# An antibody Fv against a SHOCT domain-containing protein

The binder covers a strand of the target, the loop leading into it and parts of the neighboring strands, a surface that mixes charged and hydrophobic side chains. The target is a SHOCT domain-containing protein from Bacillus weihaiensis. All structures and effects on binding are computed by a structure prediction model, and none is measured.

Target sequence: MAERAYKEFLFKKSSKTTVYLYQSTIEIIHHGLVTKFDQTRIIPYKHIEEIQMKKPGVTSKGVLVIRTQNQEDLKKNTIVFSKNERELAIELKEVIEGKIVDVKELRANFAVDNFEKLKKLKELHDLDILTEDEYLDQKERILEGS

Starting Fv: VH: QVQLVQSGAEVKKPGSSVKVSCKASGGTFSVHSISWVRQAPGQGLEWMGWINLFSGKTNYAQKFQGRVIITADESSNTAYMELNSLKSEDTAVYYCAKSSMITVVGDGGDETYFISIWGQGTMVTVSS VL: DIVLTQTPLSLPVSLGDQASISCRSSQSLLDSDGDNLLHWYLQKPGQSPKLLIYKASNRASGVPDRFSGSGSGTDFTLKISRVEAEDLGVYFCSQMVQFPIQTFGAGTKLELK

Predicted starting complex, target first:
Amino acid sequence: MAERAYKEFLFKKSSKTTVYLYQSTIEIIHHGLVTKFDQTRIIPYKHIEEIQMKKPGVTSKGVLVIRTQNQEDLKKNTIVFSKNERELAIELKEVIEGKIVDVKELRANFAVDNFEKLKKLKELHDLDILTEDEYLDQKERILEGS
Amino acid sequence: QVQLVQSGAEVKKPGSSVKVSCKASGGTFSVHSISWVRQAPGQGLEWMGWINLFSGKTNYAQKFQGRVIITADESSNTAYMELNSLKSEDTAVYYCAKSSMITVVGDGGDETYFISIWGQGTMVTVSS
Amino acid sequence: DIVLTQTPLSLPVSLGDQASISCRSSQSLLDSDGDNLLHWYLQKPGQSPKLLIYKASNRASGVPDRFSGSGSGTDFTLKISRVEAEDLGVYFCSQMVQFPIQTFGAGTKLELK
């Protein structure tokens, strides 16, 4: 339940992109044929500095950019949308901005680095990014280092 | 955990058709595309085709073009593979599979993982 | 279009032996980023294939370090430093250079003498 997406945004017209919002992360799935593998991008809200939006014009597509501190590939953090999808993009931007504010207010009180590492590790396991063996191995390493 | 769960074994006569389902269930990880791969008894793996569950876009192996139809129901996160005009050489285990590159954005740089998930397989027997 | 040729097709071993399996591609599997898009799978009897090695040399999660992959371009090798009973089964190489198109080698059966 805590690892379940609570909101889904489907961009079908210009880019074939699905965005899932989780409690602490965003999952972006680019369905296009640009990549050599199916690409999924997971962005924790705490790493998002700002959301930039360029609204679509008569002949130009809209662009929603999720800016992070150390982004190497801005394209993968970018959602292209059509004029028909403008309100959907605005809603997505507003929900993310609300989450950024919430996360920034909470981070000032975090003092236990190992606790956050364990939470992130569990989130990766619950998202099926880590196998059970990887999860247990990394969990043991974190607990031994504390 | 995300699983790909396939429909049960089938016995078919030559000339008929079979439709195998593959449902992504469990976990929070999204499965947005599915490949179909088959394996005849004692033989290797043979790619049949692929579908994007979101767009419905497909790509078929040339060998199966015209006989295979891959479809999807996005709302139920289920893909289907239908093979028509069955012959005895179509006797095989049929798998659905998903491979994906997952990138997690971090403050010190990105971390990338490779995921490979296979269904349990569906035995299709074509006998006269 | 891309054909993967595995040798040998059958590899009888004793437990504790070193094993080596070759996969040769009809075309280069090297992409523009310098990655070799060649993957190795193990299929145990009655089971689905499971990923061992991705992009020629990277072990998948939970895969013991006795498994190693090497090679580049058209020639690739999977090595097992000390074969254990759980390693028995059929090994396949696979490529996906022209996503979503995938091809597989014919397989190498690792079995006891």

Binder residues are marked VH or VL and numbered sequentially along each chain, without an antibody numbering scheme. Unmarked residues belong to the target. At the outset, CDR-H3 pairs its backbone with the stretch from Asp38 to Ile42, VL meets the loop at Lys36 and Phe37, and CDR-H1 lies over Tyr20 and Ile29. Each design is built on the current lead, initially the starting Fv, and compared with it.

## The Lys36 loop and the edge of CDR-H1

The first design changes VL Asp31 to Arg. The aspartate, in CDR-L1, packs against Lys36 and forms a salt bridge with it. The mutation is predicted to be deleterious and is set aside. No reliable pose emerges, plausibly because an attractive charge pair becomes two neighboring positive charges.

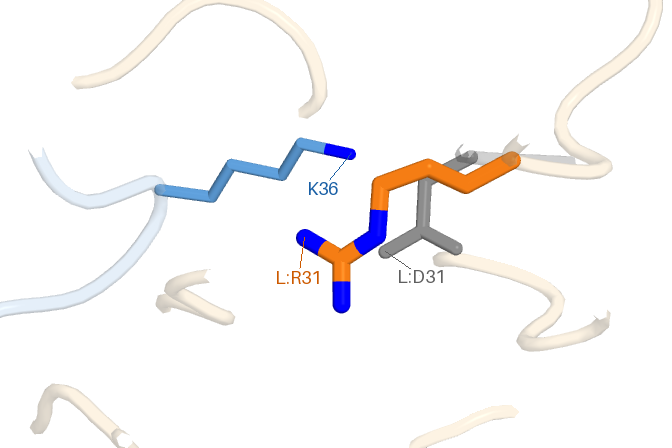
VL Asp31 to Arg beside Lys36, with the old side chain in gray, the new one in orange and the target's residues in blue. Each close-up shows one of several predicted models, with close polar atoms joined by dashes; the discussion ignores those that don't recur across predictions.

The next design combines VH Ser30 to Ala with VL Phe99 to Tyr. The serine rests on Tyr20, while the CDR-L3 phenylalanine lies against Lys36, Phe37 and Asp38. Together the mutations are expected to hurt, and neither is kept. The model cannot place this variant with confidence. One site loses a hydroxyl and the other gains one, but their effects cannot be separated.

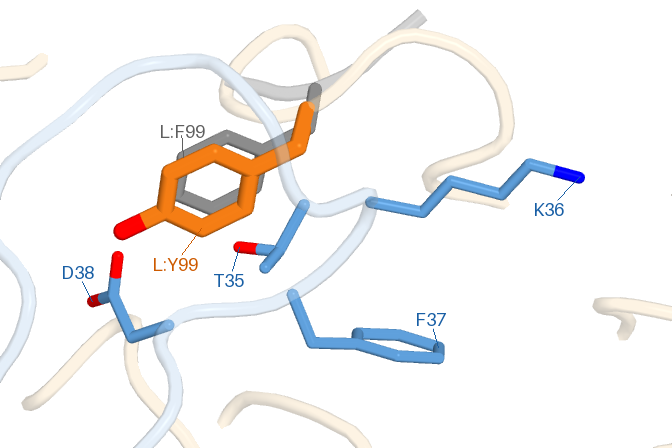
VL Phe99 to Tyr beside Thr35, Lys36, Phe37 and Asp38.

## CDR-H3 along the target strand

VH Met101 to Asn is paired with VH Thr103 to Asp. The methionine contacts Phe37 and makes backbone hydrogen bonds with Asp38 and Thr40, and the threonine continues this pairing with Thr40 and Ile42. The prediction is deleterious, so the current lead stands. The pose is uncertain. Asparagine and aspartate both favor extended strands less than the residues they replace, so either could unsettle the pairing.

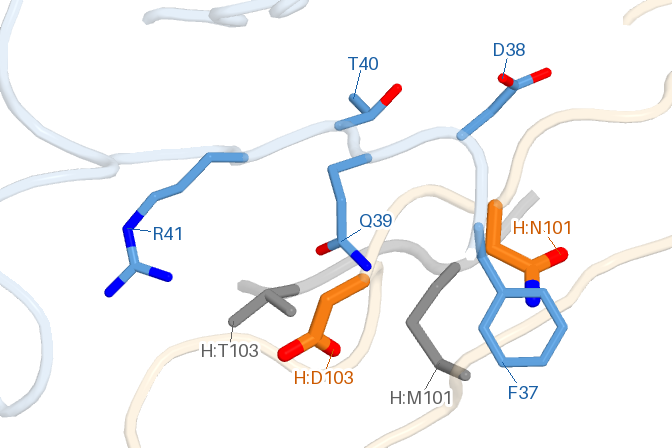
VH Met101 to Asn and VH Thr103 to Asp along Phe37 to Arg41.

Just before this segment, a design changes VH Ser99 to Trp and VH Ser100 to Asn. Both serines only graze Asp38. This pair is predicted to be beneficial, and the design becomes the current lead. VH Asn100 now packs against Asp38, while VH Trp99 brushes Phe37 and Asp38. The pose shifts, with VH His32 leaving Ile29 and VH Phe54 leaving Leu10 and Lys12. The larger side chains may fill space beside the target loop, although neither can be credited alone.

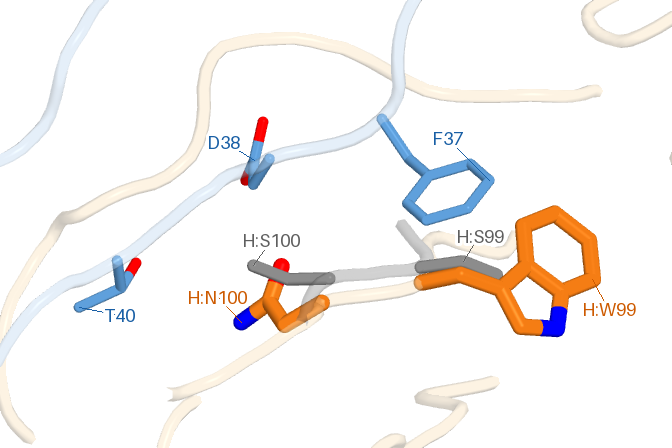
VH Ser99 to Trp and VH Ser100 to Asn near Phe37, Asp38 and Thr40.

VH Met101 to Asn is then tested by itself. In the current lead, the methionine lies against Phe37 and Gln39 and retains its backbone bonds. The mutation is expected to hurt severely and is dropped. With no dependable pose, the likely explanation is that a short polar amide cannot replace a long, flexible hydrophobic side chain beside Phe37.

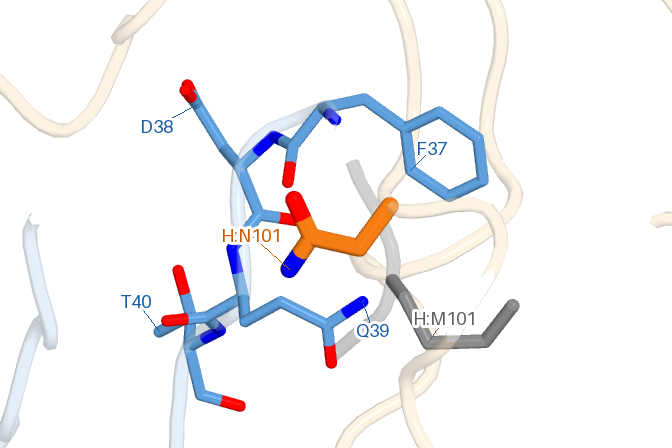
VH Met101 to Asn beside Phe37, Asp38, Gln39 and Thr40.

Farther along CDR-H3, the mutation VH Asp110 to Gly replaces a residue that forms a salt bridge with Arg41. It is predicted to be deleterious, leaving the current lead unchanged. The glycine makes no lasting target contact, and the pose moves. Loss of the charge pair probably accounts for this, perhaps together with added loop flexibility.

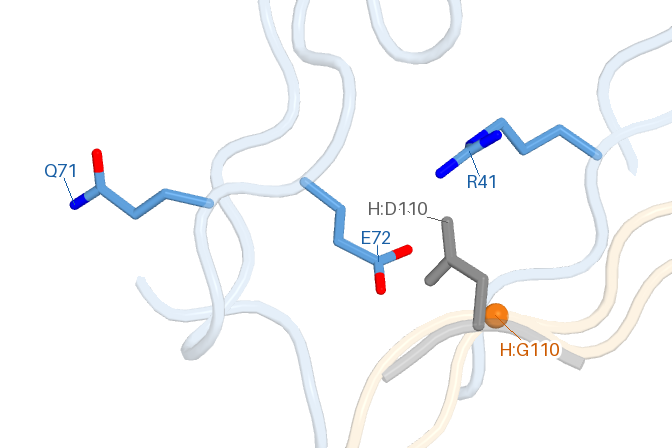
VH Asp110 to Gly near Arg41, Gln71 and Glu72.

## Around Asp38 and Phe37

In CDR-H1, the next design changes VH His32 to Phe. The histidine contacts the target's His31 and Asp38 and hydrogen-bonds to the latter. A strongly deleterious effect is predicted, and the histidine stays. The complex no longer has a well-defined pose. Phenylalanine cannot make side-chain hydrogen bonds, which suggests that a bulky nonpolar ring suits this polar site poorly.

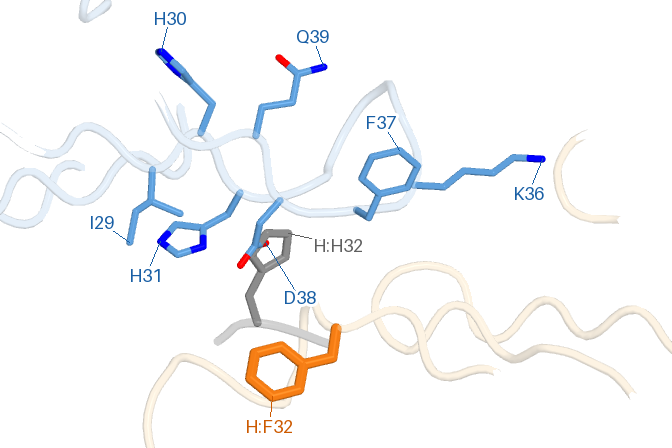
VH His32 to Phe among target residues including Ile29, His31, Asp38 and Gln39.

Another design combines VH Asn100 to Ser, a reversion, with VH Met101 to Phe. The asparagine rests on Asp38, and the methionine on Phe37 and Gln39. The combination is expected to hurt and is not carried forward. No trustworthy pose is available. Serine may give up useful contact, or a rigid ring may fit less well than methionine, and this design cannot distinguish the two.

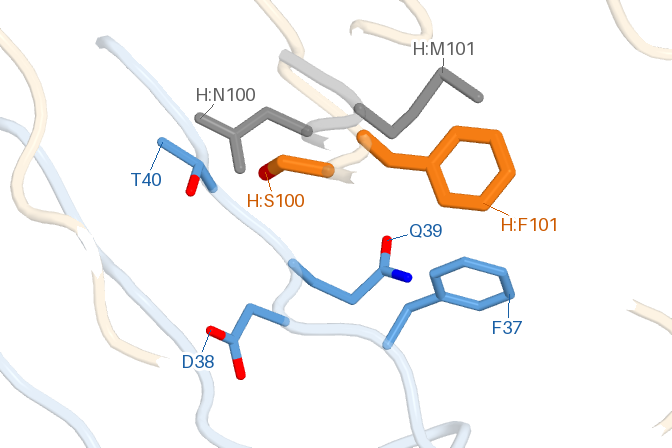
VH Asn100 to Ser and VH Met101 to Phe beside Phe37 to Thr40.

On the other side of the target loop, VL Phe99 to Val alters a residue that now lies against Lys36 and Phe37. The predicted effect is deleterious, so phenylalanine is retained. Valine still touches both residues and adds Thr35, but the pose shifts. VH His32 regains Ile29 while losing its hydrogen bond to Asp38, and VH Phe54 trades Lys16 for Leu10 and Lys12. The smaller side chain may seat the loop less well, though the contacts alone do not settle the cause.

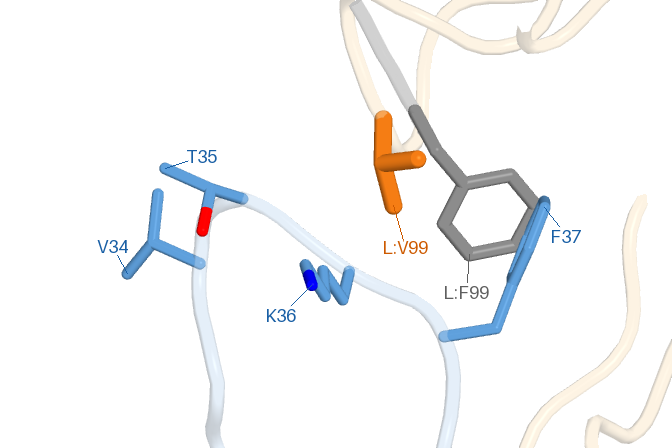
VL Phe99 to Val beside Val34, Thr35, Lys36 and Phe37.

The following design changes VL Leu37 to Tyr in CDR-L1. The leucine touches Phe37 in the starting Fv but has no consistent target contact in the current lead. This mutation is expected to help and joins the current lead. The tyrosine packs against Lys36 and Phe37, and VL Val97 gains a backbone hydrogen bond to Lys36. Meanwhile, VH His32 loses its packing and hydrogen bond with Asp38, and VH Met101 its packing on Phe37. The longer aromatic side chain probably reaches both the target's ring and the aliphatic part of the lysine, outweighing those losses.

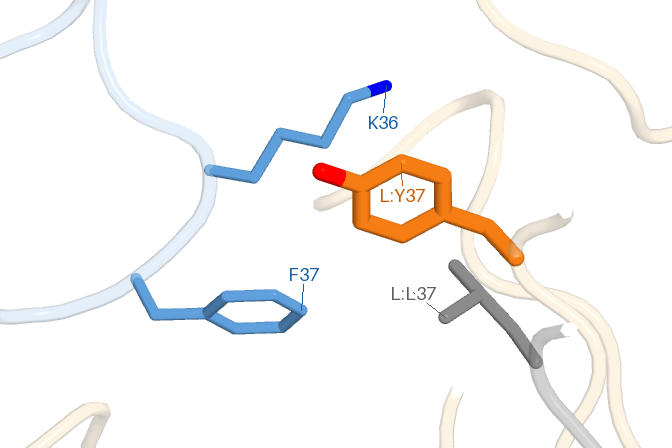
VL Leu37 to Tyr beside the target's Lys36 and Phe37.

## Ile42 and the CDR-L1 contact

VH Val104 to Pro falls within the paired segment of CDR-H3, where the valine rests on Ile42. The mutation is predicted to be highly deleterious and is discarded. The model finds no convincing pose. Proline restricts the backbone and lacks an amide hydrogen, so it probably distorts the strand between VH Thr103 and VH Val105, which both bond to Ile42.

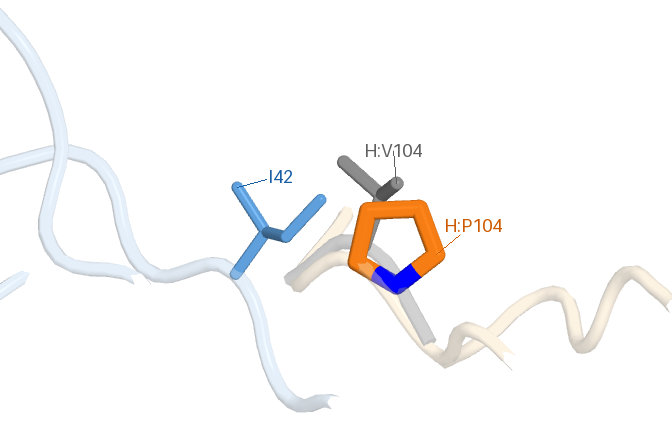
VH Val104 to Pro beside Ile42.

Back in CDR-L1, VL Tyr37 to Arg replaces the ring that lies against Lys36 and Phe37. Binding is expected to be hurt badly, and the tyrosine remains. The pose cannot be assigned reliably. Arginine removes the aromatic surface and brings a positive charge near Lys36, a likely liability that neither leucine nor tyrosine carries.

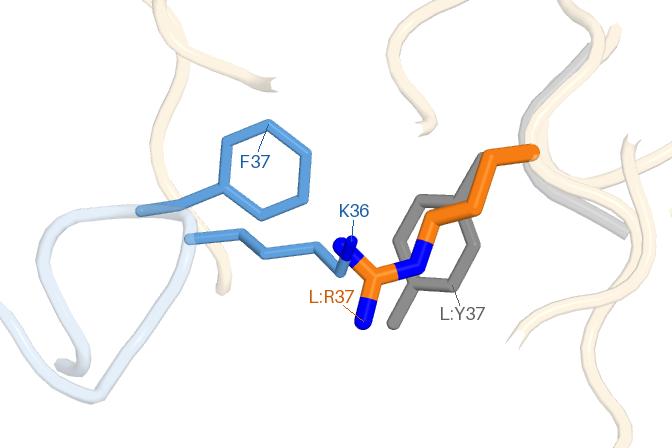
VL Tyr37 to Arg beside the target's Lys36 and Phe37.

## CDR-H1 and the flanking loops

The mutation VH Ser30 to Thr adds a methyl group to a residue that now contacts Tyr20 and Ile29. It is predicted to be neutral and is not adopted. Threonine keeps Tyr20 but loses Ile29. VH Thr28 gains contact with Glu3 and a backbone hydrogen bond to Tyr22, and VH His32 gains a backbone hydrogen bond to Asp38, while VH Asp107 loses one to Asn70. These changes appear to cancel.

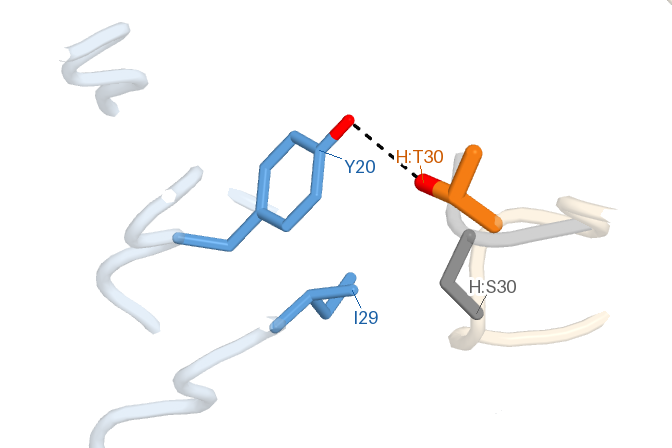
VH Ser30 to Thr beside Tyr20 and Ile29.

A design spanning both chains changes VH Trp99 to Phe and VL Asp31 to Tyr. The tryptophan now packs against Phe37, and the aspartate holds its salt bridge to Lys36. The pair is expected to hurt greatly, and both mutations are left behind. The pose is unresolved. Losing the salt bridge would fit the earlier arginine result, but the smaller ring beside Phe37 may also contribute.

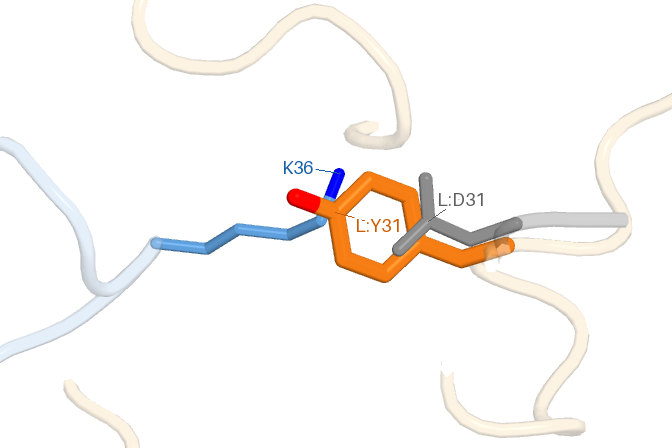
VL Asp31 to Tyr beside Lys36.

VH Gly109 to Val introduces a side chain where CDR-H3 only skims Asn70 and Glu72. The prediction is strongly deleterious, so glycine stays. No credible pose is obtained, and such light contacts do not explain the size of the effect. The loop may need a backbone conformation that a branched residue cannot readily adopt.

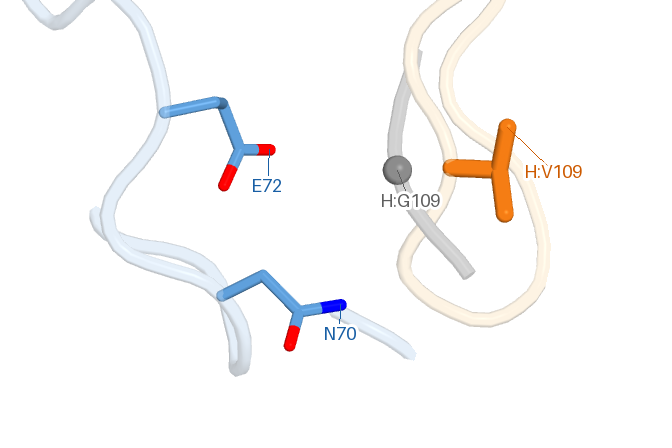
VH Gly109 to Val near Asn70 and Glu72.

VH His32 to Gln revisits a CDR-H1 residue that now makes only glancing contact with the target's Ile29, His31 and Asp38. This mutation is predicted to be strongly beneficial, and the design becomes the current lead. Glutamine packs against Ile29 and Asp38 and hydrogen-bonds to Thr40 and the backbone of Gln39. CDR-H1 also engages the target's N-terminus: VH Gly26 and VH Val31 make backbone hydrogen bonds to Glu3 and Met1, respectively, and VH Ser30 contacts Ala2. A flexible amide seems to reach polar partners that histidine meets poorly and phenylalanine cannot satisfy.

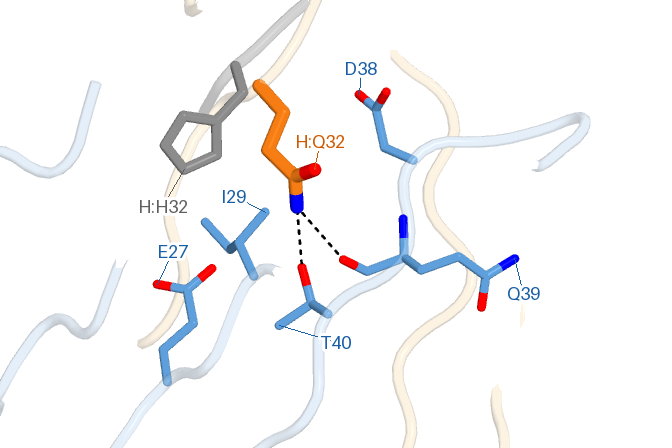
VH His32 to Gln among Glu27, Ile29, Asp38, Gln39 and Thr40.

## The resulting interface

The best design overall carries VH His32 to Gln, VH Ser99 to Trp, VH Ser100 to Asn and VL Leu37 to Tyr. It is predicted to bind far better than the starting Fv, and its interface is modelled with confidence.

Final Fv: VH: QVQLVQSGAEVKKPGSSVKVSCKASGGTFSVQSISWVRQAPGQGLEWMGWINLFSGKTNYAQKFQGRVIITADESSNTAYMELNSLKSEDTAVYYCAKWNMITVVGDGGDETYFISIWGQGTMVTVSS VL: DIVLTQTPLSLPVSLGDQASISCRSSQSLLDSDGDNYLHWYLQKPGQSPKLLIYKASNRASGVPDRFSGSGSGTDFTLKISRVEAEDLGVYFCSQMVQFPIQTFGAGTKLELK

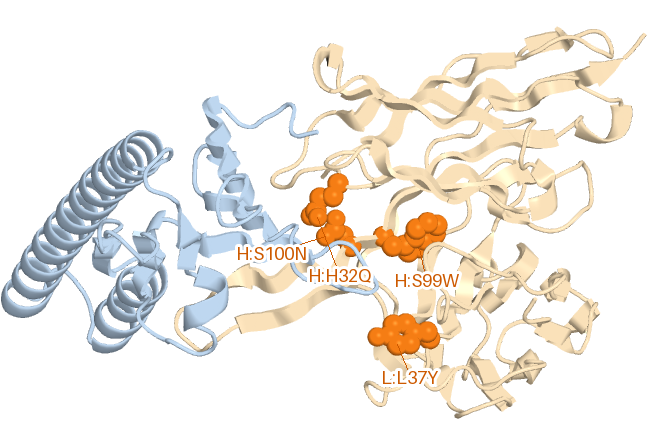
The whole final complex, with the target in pale blue, the binder in pale orange and the side chains that differ from the start as orange spheres.

The predictions favor an extended CDR-H3 whose backbone pairs with Asp38, Thr40 and Ile42 through VH Met101, VH Thr103 and VH Val105. Around Asp38 and Thr40, they favor amide side chains, most clearly VH Gln32. VH Asn100 also hydrogen-bonds there, although its predicted benefit is seen only together with VH Trp99.

At Lys36 and Phe37, the preferred partners are the rings of VL Tyr37 and VL Phe99, with the flexible hydrophobic VH Met101 also against Phe37. Acidic side chains are favored opposite the basic residues, VL Asp31 at Lys36 and VH Asp110 at Arg41. VH position 30 accepts either serine or threonine.

The predictions argue against positive charge near Lys36, removal of either salt bridge, a nonpolar ring at VH position 32, a short polar residue at VH position 101 and a small side chain at VL position 99. They also disfavor changes likely to distort CDR-H3, such as proline in the paired strand or valine in place of VH Gly109.